# Substitutions in a nanobody against a cytochrome c domain-containing protein

The target was a cytochrome c domain-containing protein: MLCLSMVVILFACNGRDENKASGTDGWLKGDENQKLETIAKQLRGFDMAMVETGYRYQELYWAGKDENWEYASYQAEKIKVAIENGLERRPKRAESAQNFLNVALPEIDRAIASKDTAQFTQAFAALTANCLACHALEKVAYVTVKTPVERQSPVRK

The starting binder was a nanobody of 122 residues: EVQLVESGGRLVRTGGSLRLSCAASGRNFIVQNMGWFRQAPGKEREVVAAIIWFSGRAWHADFVKGRFTISRDNAKNTVYLQMNSLKPEDTAVYYCAAVVKDTRTGEFKFYWGQGTQVTVSS

The two are predicted to dock like this:
């Protein structure tokens, strides 16, 4: 009698809201775990971190060329965040990203703080080298990285 | 083309020391980064240490911190790995790697060395 009552209470609380659809027009279906898996799938993996990083890498380059050091700092920080978020979703990439996060990004941060375009140019080349190094370690060396040629956004100094 | 030539790998006893070196040679290049990687049998290749060439700033993996030191000689395009307090777990093929910039085209290129065997005995 007592054991049955306790089990019924626990199941009643769990069962009430688990399968209510969520999101615009109910696109998030199923129980809480199914909804979270759907959201996690939509966030994708490290490939989306690379899409974001690729755009910000180009903006970082132009920010340094424009001597827009506040914008350069902004983009360098957002690259760090993009990589960290991607690693949270795909932790197996963490070792390949260590040099990028712990050496190349801090070096670009120092160059930005110096406000010296020659130092920035050298640090940006080292950052680019670490992009390629990580791609080689992850067996996608065919994803080559070159210094940007054209501006991708309307941001100007 | 750029070639990486490693040297210094050998058999050493636990607690011993060893210094690896790797020279980059060729034409029309500037070293941007160099690093040391290792691969034990049946395991994935892992980064051991890396150095930014123009600044000399280095990074070391946590599993070697305090025991291994990466350094470089700019004039010789050579990177070193000083390995102290060696453990049997450090037994692996150690690979040099470099990213260079081609001075004619501006393109970045990645190169592996052939590897050098380090064996740490009990």
């Amino acid at each position: 009698m007592l054991c049955l009552s306790m089990v019924v209470i626990l199941f009643a609380c769990n069962g009430r809201d688990e399968n209510k659809a969520s999101g615009t027009d109910g696109w998030l279906k199923g129980d809480e775990n199914q909804k979270l898996e759907t959201i996690a799938k939509q966030l994708r993996g490290f490939d989306m971190a690379m899409v974001e990083t690729g755009y910000r890498y180009q903006e970082l380059y132009w920010a340094g060329k424009d001597e827009n050091w506040e914008y350069a700092s902004y983009q360098a920080e957002k690259i760090k965040v993009a990589i960290e978020n991607g690693l949270e979703r795909r932790p197996k990439r963490a070792e390949s990203a260590q040099n990028f996060l712990n050496v190349a990004l801090p070096e670009i941060d120092r160059a930005i703080a110096s406000k010296d375009t020659a130092q920035f140019t050298q640090a940006f080349a080292a950052l680019t080298a670490n992009c390629l190094a990580c791609h080689a370690l992850e067996k996608v060396a065919y994803v080559t990285v070159k210094t940007p040629v054209e501006r991708q956004s309307p941001v100007r100094k | 083309e750029v070639q990486l030539v490693e040297s210094g790998g050998r058999l050493v006893r636990t607690g011993g020391s060893l210094r690896l070196s790797c020279a980059a040679s060729g034409r029309n290049f500037i070293v941007q980064n160099m690093g040391w990687f290792r691969q034990a049998p049946g395991k994935e290749r892992e980064v051991v240490a890396a150095i930014i060439w123009f600044s000399g700033r280095a990074w070391h993996a946590d599993f070697v911190k305090g025991r291994f030191t990466i350094s470089r000689d700019n004039a010789k395009n050579t990177v070193y790995l000083q390995m102290n307090s060696l453990k049997p777990e450090d037994t692996a093929v150690y690979y040099c790697a470099a990213v260079v910039k081609d001075t004619r085209t501006g393109e970045f290129k990645f190169y592996w060395g052939q590897g050098t065997q380090v064996t740490v005995s009990s």

The modelled site lay mainly on two helical stretches of the target. One included Val103 and the charged pair Glu107 and Arg110, and faced the nanobody's second binding loop, CDR2. The other, from Gln122 to Leu137, was rich in alanine and met CDR3, part of CDR2 and some framework residues.

All structures and binding effects described here were predicted by computer, and none was measured in an experiment. Each mutant was compared with the parent sequence, meaning the best design up to that point. Residues are numbered sequentially along each chain, without an antibody numbering scheme.

## Phenylalanine 110 to aspartate

The binder's Phe110, in CDR3, rested on target Leu132, Ala133 and Ala136. When aspartate was introduced, predicted binding weakened sharply.

The mutant could not be placed reliably on the target. A likely reason was the cost of stripping water from a charged group to set it against nonpolar side chains.

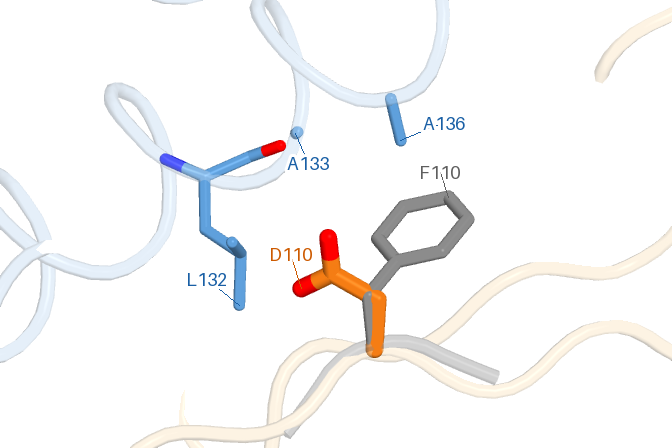
Phenylalanine 110 (gray) to aspartate (orange), overlaid on the parent's pose, with target Leu132, Ala133 and Ala136 in blue. These views use one predicted model apiece and draw its polar contacts as dashes; some don't hold up in repeat predictions, and the text doesn't count them.

## Phenylalanine 54 to arginine

In CDR2, Phe54 lay against target Glu107, Gln122 and Ala123. Arginine here greatly lowered the computed affinity.

No dependable complex emerged. Although arginine can pair with glutamate, any attraction to Glu107 apparently failed to make up for the missing ring.

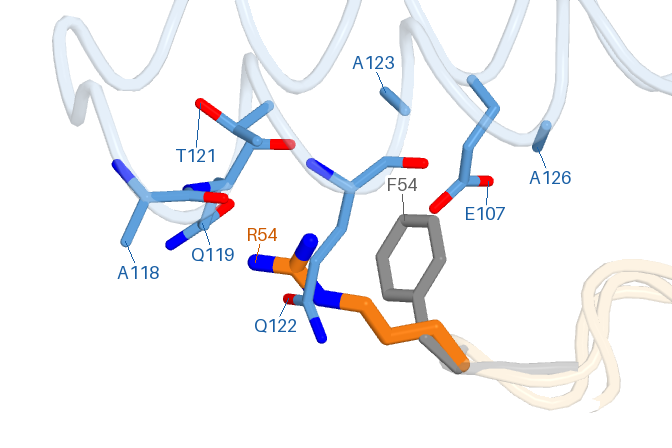
Phenylalanine 54 to arginine, overlaid on the parent's pose near target Glu107, Gln122 and Ala123.

## Arginine 57 to glutamate

Arg57 of CDR2 formed a salt bridge with target Glu107 and leaned on target Arg110, despite sharing its positive charge. With glutamate in place, the binder was predicted to underperform the parent sequence.

Its position on the target became uncertain. Reversing the charge might have suited Arg110, but it probably turned the attraction to Glu107 into repulsion.

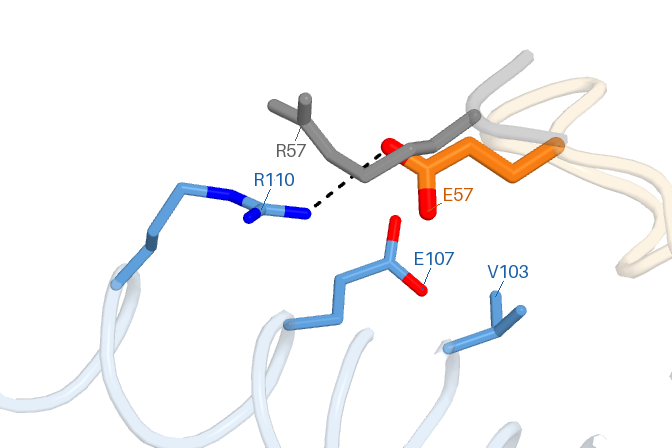
Arginine 57 to glutamate, with target Val103, Glu107 and Arg110.

## Phenylalanine 54 to aspartate

This substitution exchanged the binder's ring beside target Glu107, Gln122 and Ala123 for a short acid. For this mutant, modelled affinity fell far below that of the parent sequence.

The prediction gave no trustworthy contacts. Aspartate presumably covered less surface while bringing a negative charge close to Glu107.

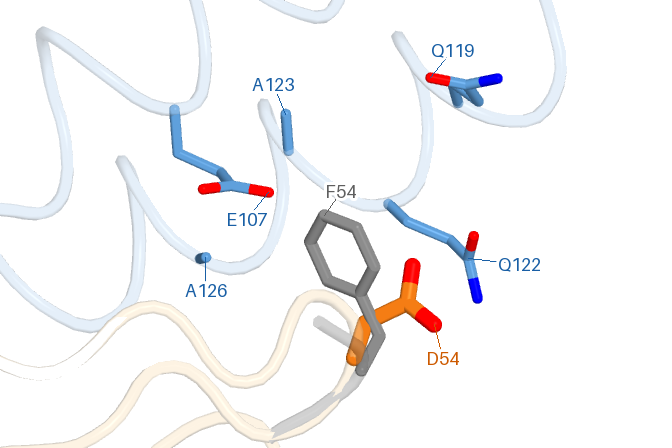
Phenylalanine 54 to aspartate, superimposed on the parent's pose beside target Glu107, Gln122 and Ala123.

## Phenylalanine 54 to glutamine

Next, neutral glutamine replaced the same ring facing target Glu107, Gln122 and Ala123. The prediction was for much reduced binding.

Again the binding geometry was unresolved. Since glutamine carries no charge, the result suggested that losing the ring was costly in itself.

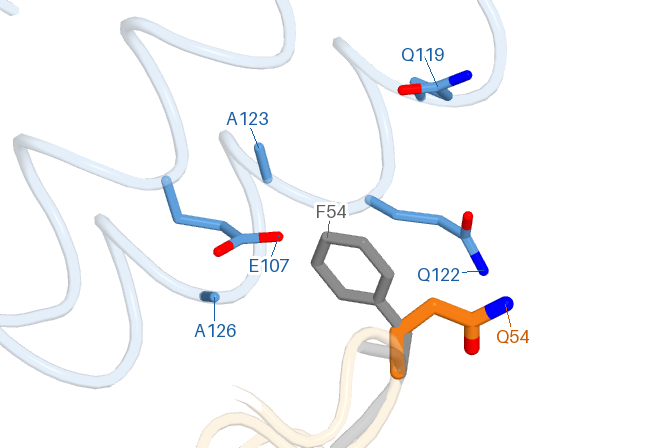
Phenylalanine 54 to glutamine, shown in the parent's pose with target Glu107, Gln122 and Ala123.

## Phenylalanine 54 to asparagine

Asparagine offered a shorter amide where the binder's Phe54 had met target Glu107, Gln122 and Ala123. Once it was introduced, binding was expected to be far weaker.

This mutant also lacked a convincing fit. A small polar group probably could not reproduce the ring's broad nonpolar contact.

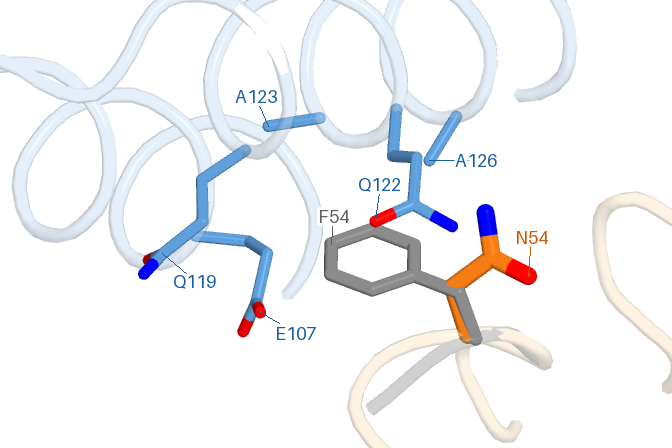
Phenylalanine 54 to asparagine, overlaid on the parent's pose beside target Glu107, Gln122 and Ala123.

## Phenylalanine 54 to tryptophan

Tryptophan enlarged the binder's aromatic group next to target Glu107, Gln122 and Ala123. The substitution left predicted affinity about unchanged, and phenylalanine was retained.

Trp54 kept Gln122 and Ala123 as partners and traded Glu107 for target Gln119. Elsewhere, binder Arg57 settled against Glu107, while binder Ala50 lost touch with target Asn99. The position seemed to need a large, mostly nonpolar face, which either ring could supply.

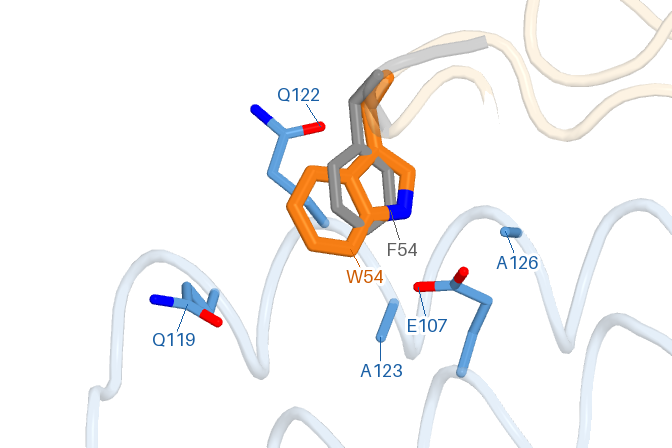
Phenylalanine 54 to tryptophan, with target Glu107, Gln119, Gln122 and Ala123.

## Arginine 57 to tyrosine

This substitution removed the binder arginine that paired with target Glu107 and lay along target Arg110. With tyrosine there, the modelled binder bound less well than the parent sequence.

No clear arrangement was found. Tyrosine can stack on arginine and donate a hydrogen bond, but neither ability appeared to replace the salt bridge.

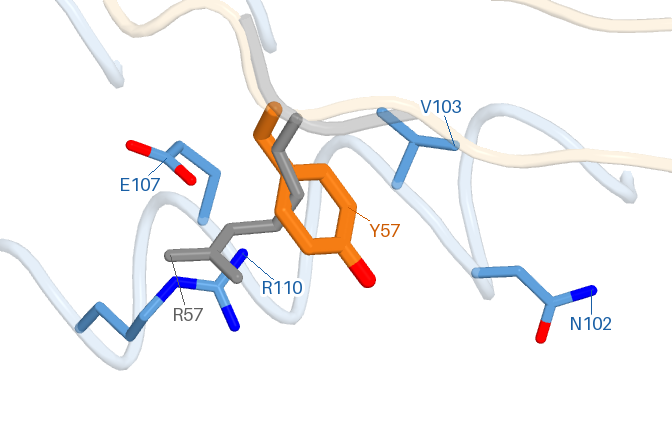
Arginine 57 to tyrosine, with target Asn102, Val103, Glu107 and Arg110.

## Asparagine 33 to glutamine

Asn33, in CDR1, only grazed target Ala126, Ala129 and Asn130. For the glutamine mutant, predicted affinity fell relative to the parent sequence.

The complex was too uncertain to show why. One possibility was that the longer side chain pushed its amide into the interface without suitable hydrogen-bond partners.

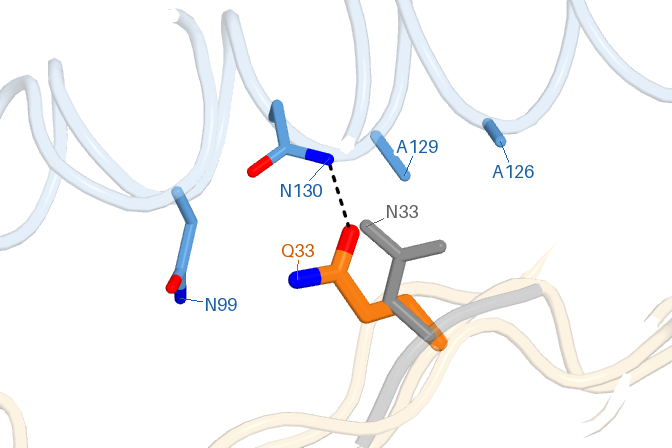
Asparagine 33 to glutamine, with target Asn99, Ala126, Ala129 and Asn130.

## Valine 99 to proline

The binder's Val99, in CDR3, sat against target Ala129 and Ala133. For proline, the prediction was a large loss of binding.

The mutant had no well-defined placement. Proline restricts the backbone and lacks an amide hydrogen, so it may have distorted the base of CDR3 as well as disturbing valine's contacts.

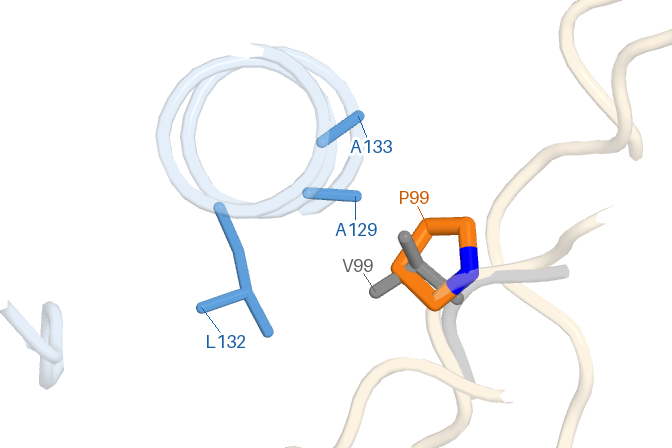
Valine 99 to proline, superimposed on the parent's pose with target Ala129, Leu132 and Ala133.

## Arginine 57 to leucine

The binder's Arg57 still bridged to target Glu107 and touched target Arg110. When leucine took its place, computed binding weakened.

No reliable contacts could be assigned. Acidic, aromatic and aliphatic replacements had now all fallen short, which pointed to the salt bridge being worth more than any relief from repulsion by Arg110.

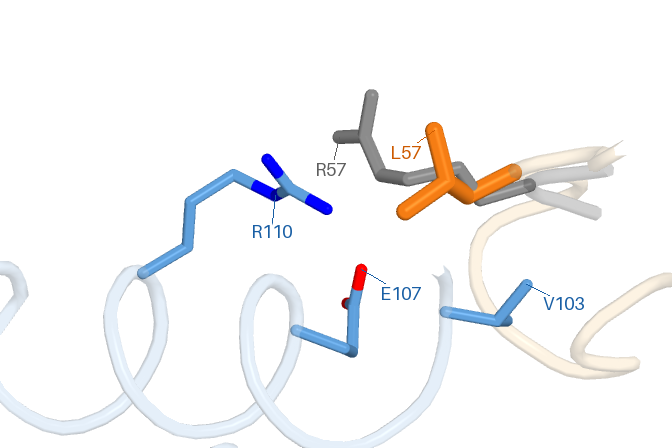
Arginine 57 to leucine, with target Val103, Glu107 and Arg110.

## Phenylalanine 110 to methionine

Methionine replaced the CDR3 ring that covered target Leu132, Ala133 and Ala136. This greatly raised predicted affinity, and the mutant became the parent sequence.

Met110 touched Ala133 and Ala136 but no longer Leu132. The binder's Ala50, Trp59 and Trp112 also lost contact with target Asn99, Asn102 and Leu137, respectively, so the contacts alone did not explain the gain. Perhaps a flexible nonpolar chain fitted the alanine surface more comfortably than a rigid ring, without the penalty of aspartate's charge.

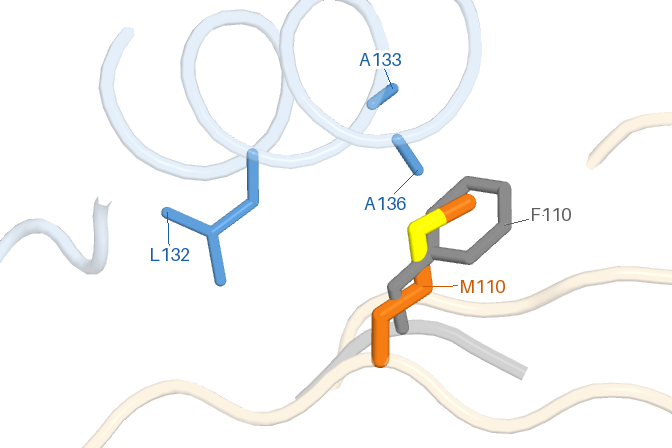
Phenylalanine 110 to methionine, with target Leu132, Ala133 and Ala136.

## Lysine 101 to glutamine

In the parent sequence carrying Met110, Lys101 of CDR3 made no consistent contact with the target. With glutamine in place, the binder was predicted to outbind that parent, and the substitution was carried forward.

Gln101 merely brushed target Ala125, but the binder's Gln32 now rested on that same alanine. The benefit may have been indirect, with removal of the long, charged lysine letting the neighbouring CDR1 settle closer.

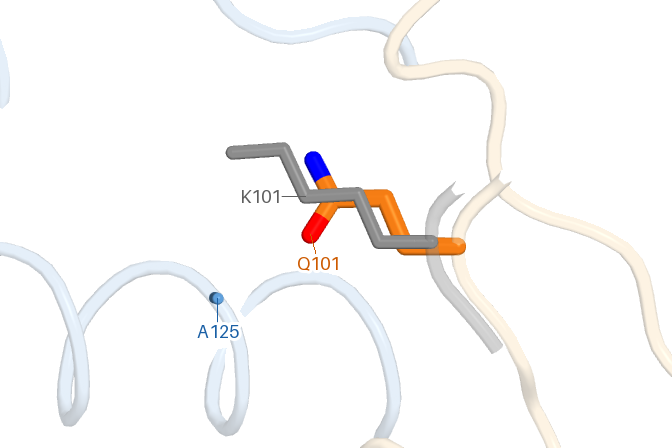
Lysine 101 to glutamine, with target Ala125.

## Asparagine 33 to leucine

With Met110 and Gln101 present, the binder's Asn33 lay against target Ala129. For the leucine mutant, computed affinity rose, making it the new parent sequence.

Leu33 kept the contact with Ala129 and added target Asn130. Leucine is close to asparagine in shape but nonpolar, so it was probably easier to bury here than either amide. Glutamine, however, had been tested in an earlier parent, which made that comparison indirect.

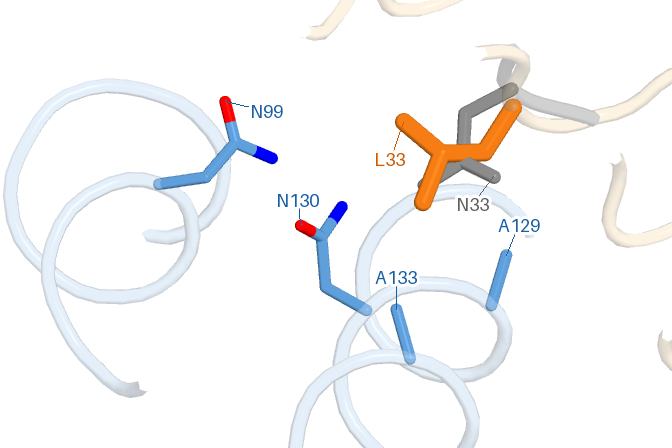
Asparagine 33 to leucine, with target Asn99, Ala129, Asn130 and Ala133.

## Leucine 33 to tyrosine

Tyrosine then replaced the binder leucine that met target Ala129 and Asn130. The prediction was for little change in binding, so leucine stayed.

Tyr33 held on to Asn130 and exchanged Ala129 for target Ala133. The position appeared to accept hydrophobic bulk in more than one shape.

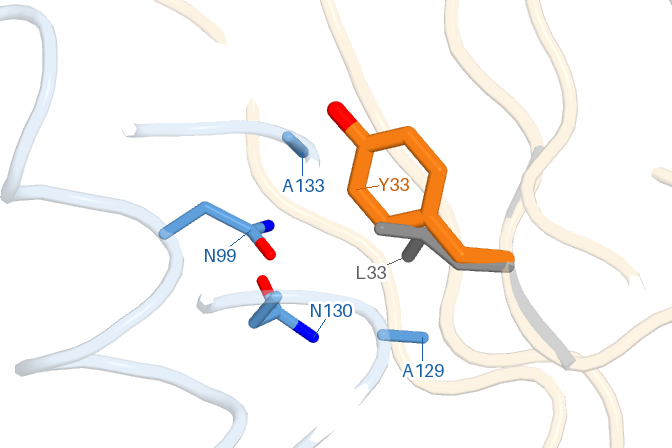
Leucine 33 to tyrosine, with target Asn99, Ala129, Asn130 and Ala133.

## The resulting nanobody

The best design combined phenylalanine 110 to methionine, lysine 101 to glutamine and asparagine 33 to leucine. It was predicted to bind far better than the starting nanobody, and its interface was modelled with confidence.

Its sequence was: EVQLVESGGRLVRTGGSLRLSCAASGRNFIVQLMGWFRQAPGKEREVVAAIIWFSGRAWHADFVKGRFTISRDNAKNTVYLQMNSLKPEDTAVYYCAAVVQDTRTGEFKMYWGQGTQVTVSS

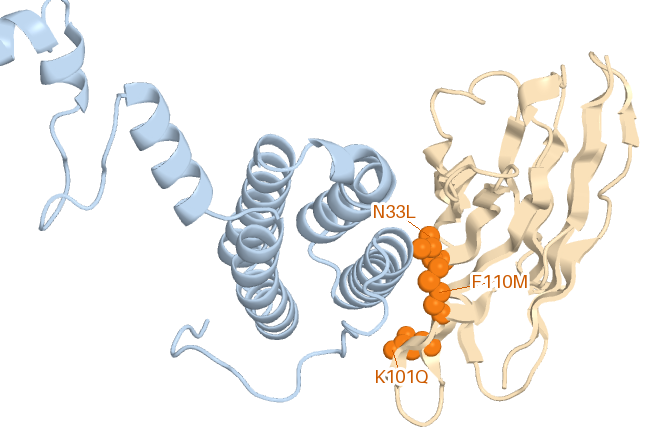
The whole complex, with the target in pale blue, the binder in pale orange, and binder Leu33, Gln101 and Met110 as orange spheres.

## What this target wanted from a binder

Along the target's alanine-rich helix, the predictions favored nonpolar binder side chains: methionine at 110 over Ala133 and Ala136, and leucine or tyrosine at 33 beside Asn130. At the edge, near Ala125, they preferred glutamine to lysine at 101. The binder's Val99 and Phe108 also covered this helix, and its Phe37 and Val47 met target Leu137, although of these only Val99 was varied.

In CDR2, the predictions favored an aromatic residue at 54, against target Gln122 and Ala123, and arginine at 57 to pair with target Glu107, which also took a hydrogen bond from binder Ser55.

They argued most strongly against charged or amide side chains at 54, aspartate at 110 and proline at 99. Replacing Arg57 or lengthening the amide at 33 carried a smaller but clear predicted cost.